# Nanobody mutations against the CRISPR protein Cas6/Cse3/CasE

A helical glutamine sat amid the binding site on the type I-E CRISPR-associated protein Cas6/Cse3/CasE from Enterobacteriaceae, within reach of both CDR1 and CDR2 of the starting nanobody. CDR3 lay along a neighboring strand. All structures were computed, so every effect on binding described here is a prediction, not a measurement.

Target sequence: SRFNLRANPTICKAGKRHDLLMEAKRQVKAQMGSQDIWLCQQQAALAWLSRQGEQHGFSLCESNVDAYRQQQIRREKARQMIQFSSVDYSGVLVVNDPERFLQRLAVGFGKSRAFGCGMMMIKPGDGE

Starting nanobody: EVQLVESGGGLVQAGGSLRLSCAASGFTGSIAWATWYRQAPGKEREWVAAITSFGLTYYADSVKGRFTISRDNSKNTVYLQMNSLKPEDTAVYYCNVNIRKSLGRYRAYWGQGTQVTVSS

Structure prediction before any mutation:
Amino acid sequence: SRFNLRANPTICKAGKRHDLLMEAKRQVKAQMGSQDIWLCQQQAALAWLSRQGEQHGFSLCESNVDAYRQQQIRREKARQMIQFSSVDYSGVLVVNDPERFLQRLAVGFGKSRAFGCGMMMIKPGDGE
Amino acid sequence: EVQLVESGGGLVQAGGSLRLSCAASGFTGSIAWATWYRQAPGKEREWVAAITSFGLTYYADSVKGRFTISRDNSKNTVYLQMNSLKPEDTAVYYCNVNIRKSLGRYRAYWGQGTQVTVSS
Repeated sequence: SRFNLRANPTICKAGKRHDLLMEAKRQVKAQMGSQDIWLCQQQAALAWLSRQGEQHGFSLCESNVDAYRQQQIRREKARQMIQFSSVDYSGVLVVNDPERFLQRLAVGFGKSRAFGCGMMMIKPGDGE
Repeated sequence: EVQLVESGGGLVQAGGSLRLSCAASGFTGSIAWATWYRQAPGKEREWVAAITSFGLTYYADSVKGRFTISRDNSKNTVYLQMNSLKPEDTAVYYCNVNIRKSLGRYRAYWGQGTQVTVSS
């Protein structure tokens, strides 16, 4: 199946939750040039999604990170600015465990689900 | 055609060590990221460890401190050093390798698996 996903992947370190891609950048920044940092973040993001697949009954066949963005939502009623990061994925997956996959698909992947992250869209594999 | 050759499995006593290898060939460039999985009889497949081309590593809690994933880019080979082995580590271990097909696009390949048996 073809899929698209916008997610907010995080990693927990020493009891604190961090943006996964910012943590990947922090760990390699002193060792490499800025032009390779995006590739490093991309691979970290895809490794995270691969682990989600094992936990939730799917495997990635083809994968891509299309974008990594800082999102801002202004809530005028509450007079506050909500900020979070998002990663846009696309590719092809195989469902290995339909029950676990559907259960997680309904709940969503990663954080910031209240702001439109975590919903995976599945497109039929017609003609492919 | 991409080929994966896994090796290094076998029988070992509890407390012992094994080093698994996964050599990839049949493509241009290097492995983007790789993952070891394992599956014991009657259980679901378990994610074990991953490594990126930039040296970032990730481990399942069950193996943290005992297993070390590494890679040799000149040989396009990924390793899993398994120390302090326990009977519950008994499983078929699978290498999963992701290779860049074009800018930003990756394809995953699976090895056939290598048996690790840890006797009590």

Numbering runs sequentially along each chain, without an antibody scheme. Every mutation was made in the nanobody, on the best design so far, called the baseline.

Variant 1. R107K changed a CDR3 arginine that only grazed the target's Cys61 and Glu62. It was predicted to be harmless, and the baseline stayed. Lysine kept the positive charge and the same faint contact, so little seemed to depend on which basic residue sat here.

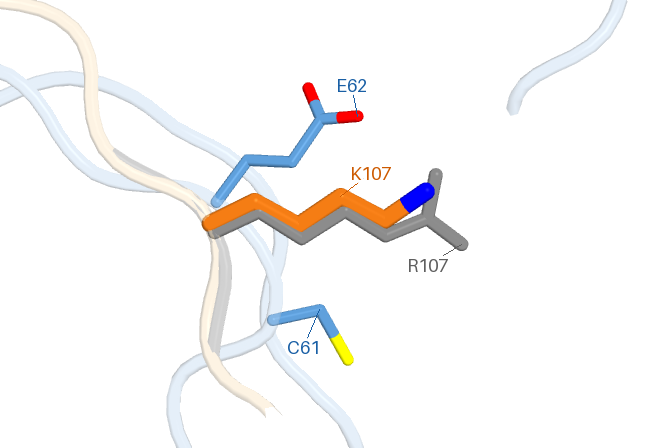
R107K beside target Cys61 and Glu62, with the old side chain gray, the new one orange and the target's residues blue. Each close-up shows one of several predicted models, with close polar atoms joined by dashes; some don't hold up in repeat predictions, and the text doesn't count them.

Variant 2. F54Y added a hydroxyl to a CDR2 ring resting against target Met32, Asp36, Leu39 and Cys40. Predicted stability hardly moved, and the mutation was not kept. Tyrosine held those contacts and reached target Gln43, the central glutamine, suggesting that the hydroxyl fitted but added little.

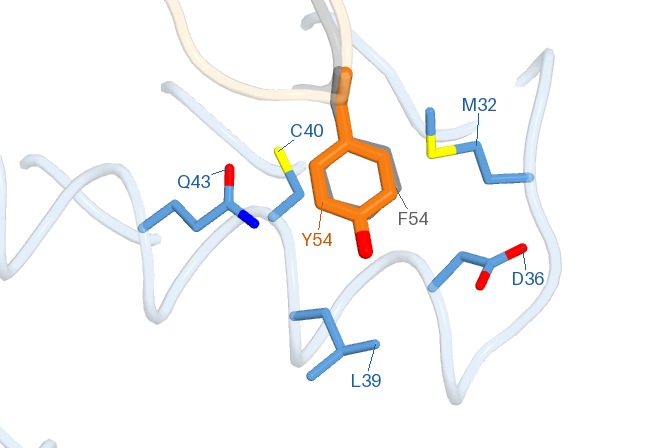
F54Y with target Met32, Asp36, Leu39, Cys40 and Gln43.

Variant 3. W33F and T52L came together. In CDR1, Trp33 had lain against target Gln43, Leu46 and Ala47, while Thr52 in CDR2 had touched Gln43. The pair was predicted to stabilize the complex and became the baseline. Phe33 kept the same partners with a smaller ring, and Leu52 extended to target Ala44. Elsewhere, the nanobody's Arg105 gained a salt bridge to target Glu62, and its Arg45 lost a hydrogen bond to target Ser59. A closer nonpolar fit on the helix may explain the gain, but neither mutation could be credited alone.

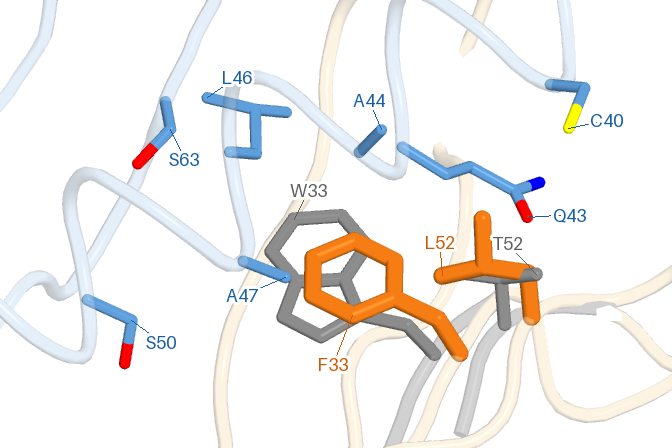
W33F and T52L near target Gln43, Ala44, Leu46 and Ala47.

Variant 4. L52Y replaced the new leucine, which packed against target Gln43 and Ala44. This was predicted to be harmful, so leucine stayed. Tyrosine reached target Ala47 as well, and the contacts alone did not explain the loss. A large, rigid ring may have fitted poorly so close to the helix.

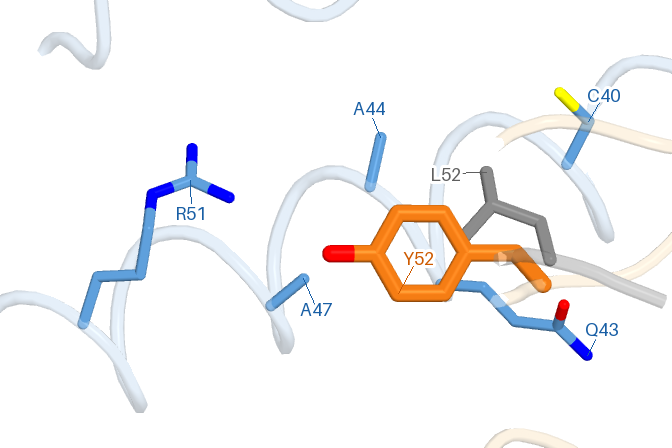
L52Y with target Gln43, Ala44 and Ala47.

Variant 5. N96D and Y106G both altered CDR3. Asn96 had no consistent partner, whereas Tyr106 hydrogen-bonded to target Gln42, packed against Gln42, Gln43 and Leu46, and paired its backbone with Ser63. The variant was predicted to destabilize the complex severely and was dropped. Asp96 merely brushed target Ser50, Gly106 made only faint contacts, and the nanobody's Gly104 and Ala108 lost their backbone bonds to the target strand. Removing the ring probably loosened the loop, though the new charge may have contributed.

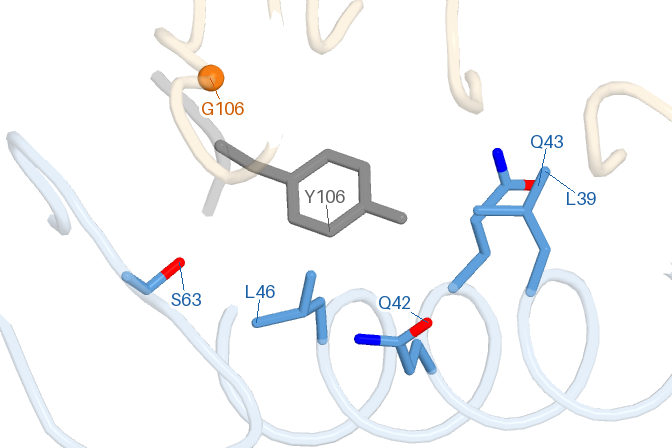
Y106G with target Gln42, Gln43, Leu46 and Ser63.

Variant 6. G104N gave a side chain to a CDR3 glycine whose backbone hydrogen-bonded to that of target Val65. The mutation was predicted to be helpful and joined the baseline. Asparagine preserved that bond, packed against Val65, and added hydrogen bonds to the Val65 backbone and to target Asp66. The neighboring Leu103 gained a backbone bond to target Gln42. A short amide likely suited the exposed polar groups along this strand.

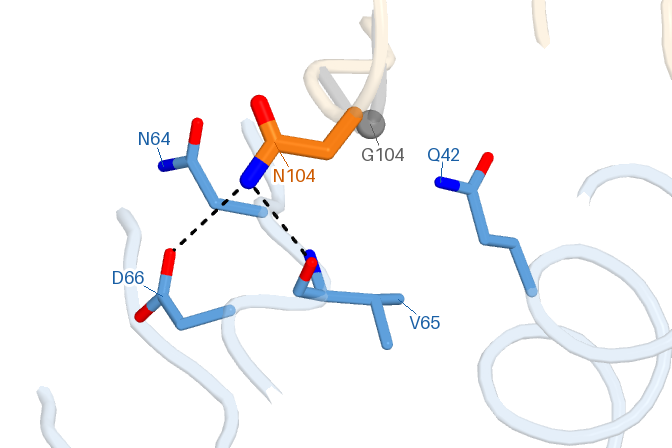
G104N with target Gln42, Asn64, Val65 and Asp66.

Variant 7. L103P altered the CDR3 residue whose backbone now bonded to target Gln42. The change was predicted to be harmless but was not adopted. Proline retained the bond, although the nanobody's Asn104 stopped packing against target Val65. The leucine side chain appeared dispensable.

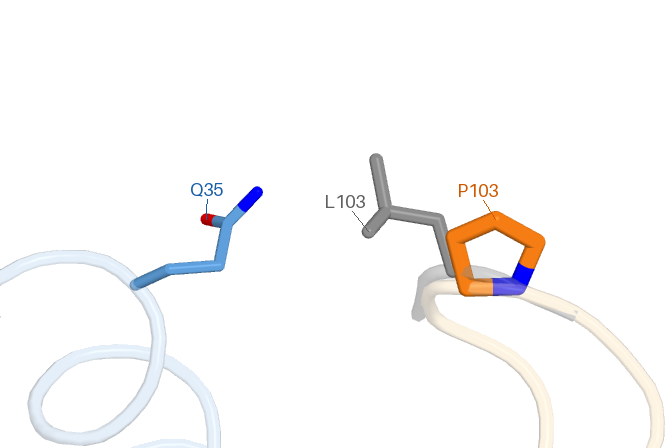
L103P near target Gln35.

Variant 8. S53A removed the hydroxyl from a CDR2 serine that bonded to target Gln43 through both side chain and backbone. No clear change in stability was predicted, and serine remained. Alanine kept the backbone bond and touched target Leu39, so the hydroxyl's bond was probably minor or offset by the new packing.

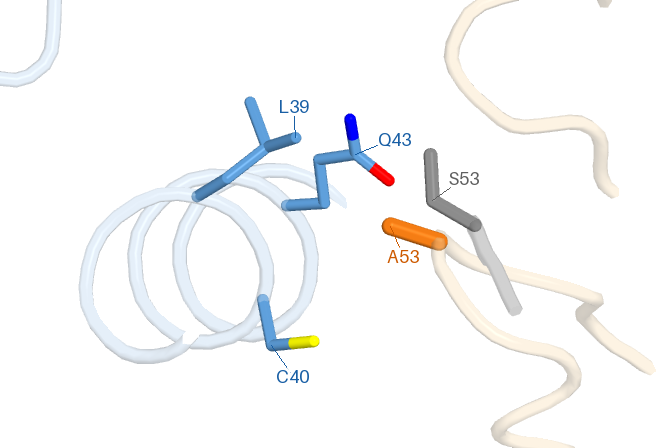
S53A with target Leu39, Cys40 and Gln43.

Variant 9. L52F and S53T changed adjacent CDR2 residues, the leucine lying against target Gln43 and Ala44 and the serine bonded to Gln43. Together they were predicted to destabilize the complex, leaving the baseline in place. Phe52 added contact with target Ala47, while Thr53 kept both hydrogen bonds and touched target Leu39. The resemblance to L52Y cast suspicion on the ring, although this pair could not separate the two effects.

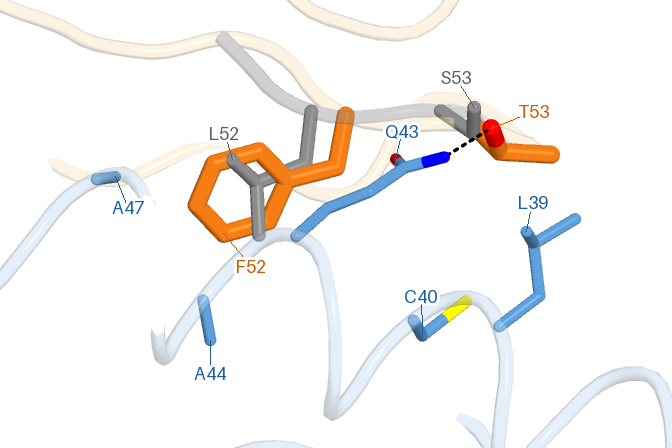
L52F and S53T with target Leu39, Gln43, Ala44 and Ala47.

Variant 10. R100L replaced a CDR3 arginine that leaned on target Leu39. Losing the charge was predicted to be harmless, and the baseline was unchanged. The new leucine scarcely reached Leu39, suggesting that this contact carried little weight.

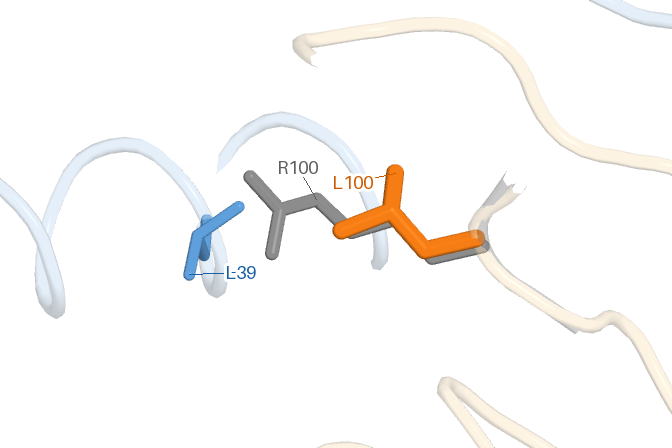
R100L beside target Leu39.

Variant 11. L52I moved the branch point of the side chain resting on target Gln43 and Ala44. The predicted effect was neutral, so leucine was retained. Isoleucine traded Ala44 for target Cys40, and the nanobody's Phe33 lost touch with target Ala47. Either aliphatic shape seemed to fit where the aromatic rings had fared worse.

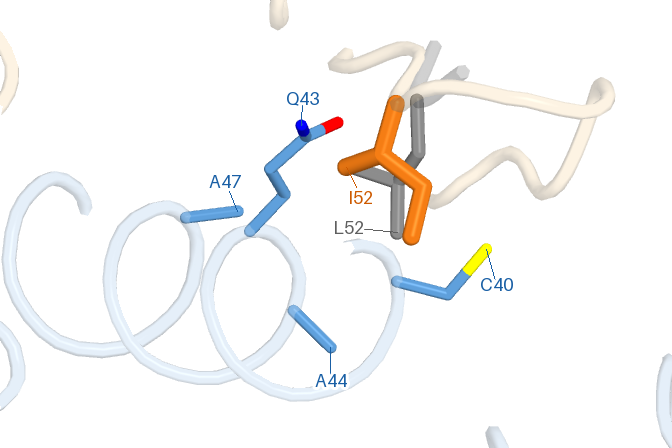
L52I with target Cys40, Gln43, Ala44 and Ala47.

Variant 12. S53Y and Y106P replaced the serine bonded to target Gln43 and the tyrosine spanning target Gln42, Gln43, Leu46 and Ser63. The combination was predicted to be very harmful and was discarded. Tyr53 kept only the backbone bond, Pro106 had no lasting contact, and the nanobody's Leu103 and Asn104 lost backbone bonds to the target. Proline lacks both the aromatic ring and a backbone NH for strand pairing, making it the likelier cause, though Tyr53 was not tested alone.

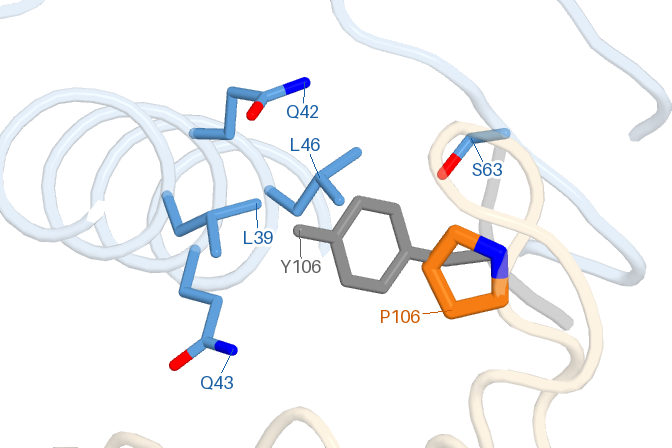
Y106P with target Gln42, Gln43, Leu46 and Ser63.

Variant 13. F54Y was tried again on the current baseline, where Phe54 packed against just Met32 and Asp36 of the target. It was once more predicted to be harmless and was not carried forward. Tyrosine added target Cys40, but the two rings appeared interchangeable.

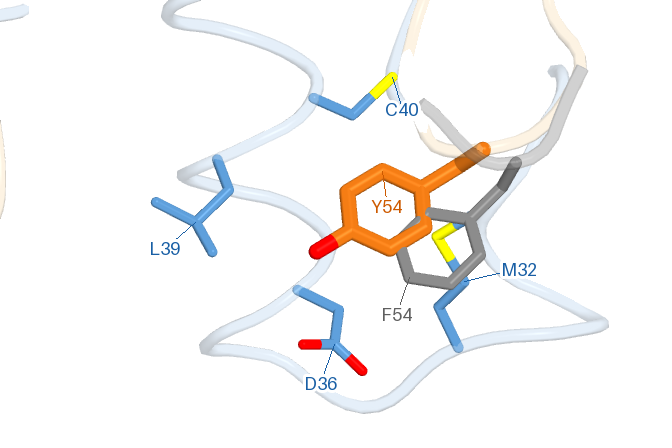
F54Y with target Met32, Asp36, Leu39 and Cys40.

Variant 14. S53N and Y106H put an amide in place of the serine at target Gln43 and a smaller ring in place of the tyrosine at target Gln42, Gln43, Leu46 and Ser63. Strong destabilization was predicted, and the baseline stood. Asn53 packed against Gln43 and kept its backbone bond. His106 held Leu46 and the Ser63 pairing but lost both glutamines, while the nanobody's Leu103 and Asn104 again lost hydrogen bonds. Histidine may have been too short to secure the loop through Gln42, though Asn53 could share the blame.

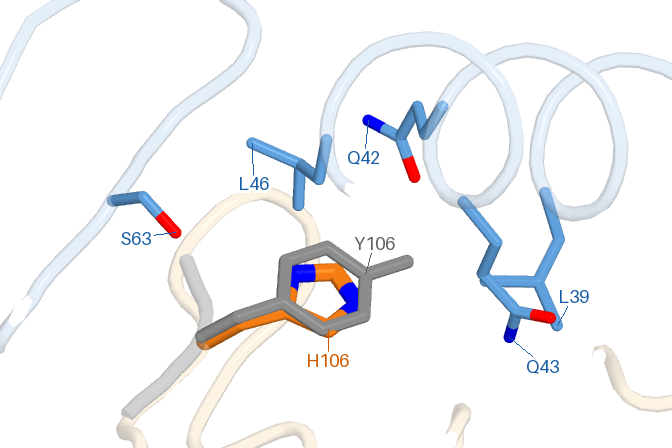
Y106H with target Gln42, Gln43, Leu46 and Ser63.

Variant 15. S53T, on its own, added a methyl to the serine bonded to target Gln43. This was predicted to be harmless, and serine stayed. Threonine kept the backbone bond and exchanged the side-chain bond for packing against target Leu39, Cys40 and Gln43. That tolerance pointed to L52F as the likely source of the loss in variant 9.

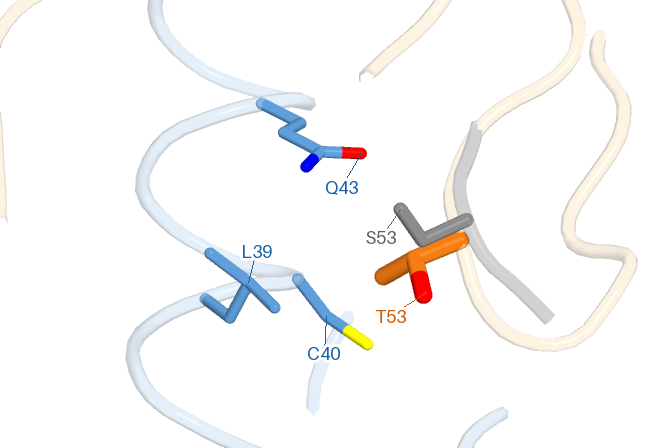
S53T with target Leu39, Cys40 and Gln43.

Variant 16. R105Y replaced a CDR3 arginine that lay across target Glu62 and Asn64 and formed a salt bridge with Glu62. The complex was predicted to be about as stable as the baseline, which was kept. Tyrosine covered both residues and hydrogen-bonded to Glu62, while the nanobody's Asn104 lost its bond to target Asp66. A positive charge did not appear essential here.

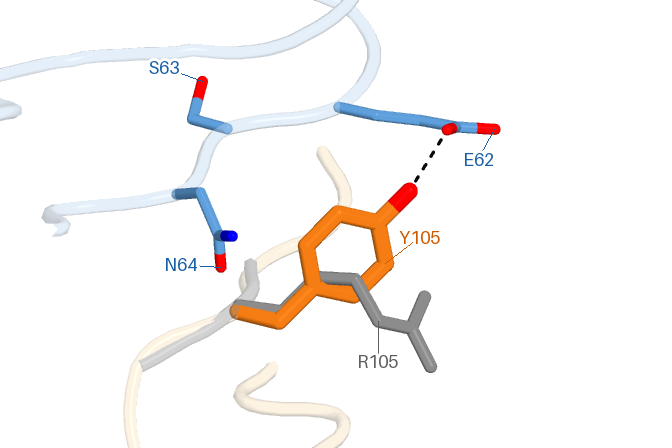
R105Y with target Glu62, Ser63 and Asn64.

Variant 17. F33L removed the CDR1 ring lying against target Gln43, Leu46 and Ala47. It was predicted neither to help nor to harm, and phenylalanine remained. Leucine held Leu46 and Ala47, while the nanobody's Ala32 and Asn98 picked up Gln43 and Leu46, respectively. This patch seemed to need nonpolar cover more than aromaticity.

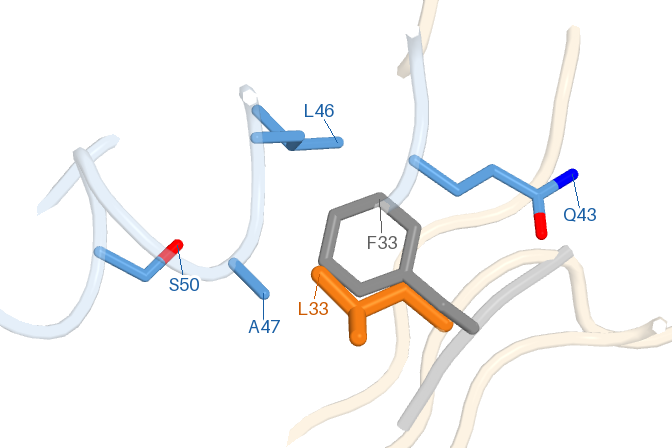
F33L with target Gln43, Leu46, Ala47 and Ser50.

Variant 18. A32G trimmed a CDR1 alanine that skimmed target Gln43, and L56P replaced a CDR2 leucine resting on target Ala24, Gln27 and Val28. The pair was predicted to be harmless and was not adopted. Gly32 still skimmed Gln43, and Pro56 traded Ala24 for target Cys40, perhaps preserving enough nonpolar contact.

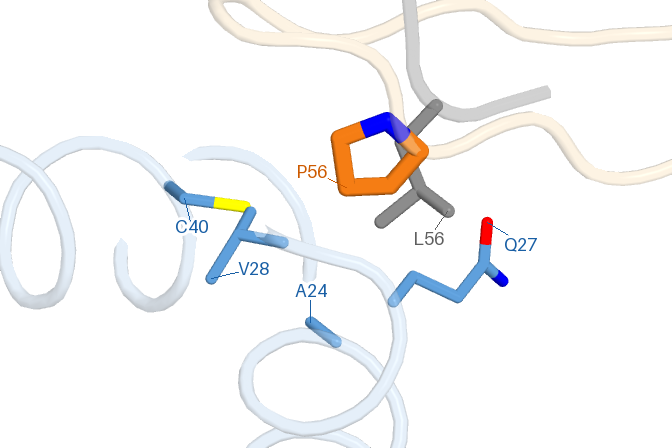
L56P with target Ala24, Gln27, Val28 and Cys40.

The best design overall was variant 6, carrying W33F, T52L and G104N. It was predicted to bind far better than the starting nanobody, with moderate confidence in the modeled interface.

Final nanobody: EVQLVESGGGLVQAGGSLRLSCAASGFTGSIAFATWYRQAPGKEREWVAAILSFGLTYYADSVKGRFTISRDNSKNTVYLQMNSLKPEDTAVYYCNVNIRKSLNRYRAYWGQGTQVTVSS

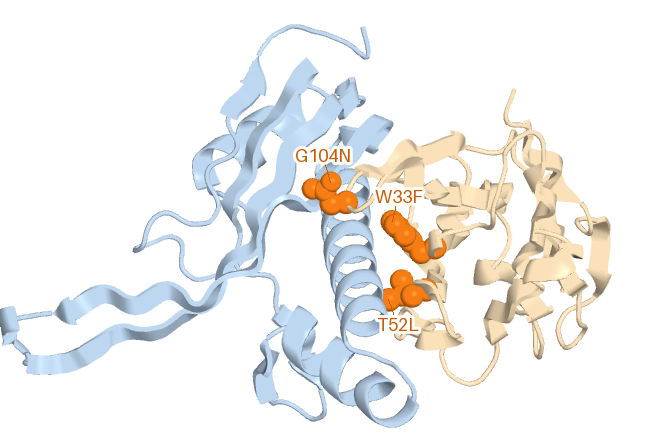
The final complex, with the target pale blue, the nanobody pale orange and side chains that differ from the start as orange spheres.

For this target, the predictions favored a binder that covered the helix around Gln43 and paired its CDR3 backbone with the strand at Cys61, Ser63 and Val65. The nanobody's Tyr106 linked those surfaces with a ring against target Leu46 and a hydrogen bond to target Gln42. Asparagine was preferred to glycine at nanobody position 104, where its amide could meet target Val65 and Asp66.

On the helix, the models favored phenylalanine or leucine at nanobody position 33, leucine or isoleucine at 52, and a small residue at 53 with its backbone bonded to target Gln43. Either phenylalanine or tyrosine served at 54, and positions 100, 103, 105 and 107 tolerated the replacements tried.

The predictions argued against aromatic rings at nanobody position 52 and, most strongly, against replacing Tyr106. Every variant lacking that tyrosine lost CDR3 backbone bonds and fared far worse, although each also carried a second mutation.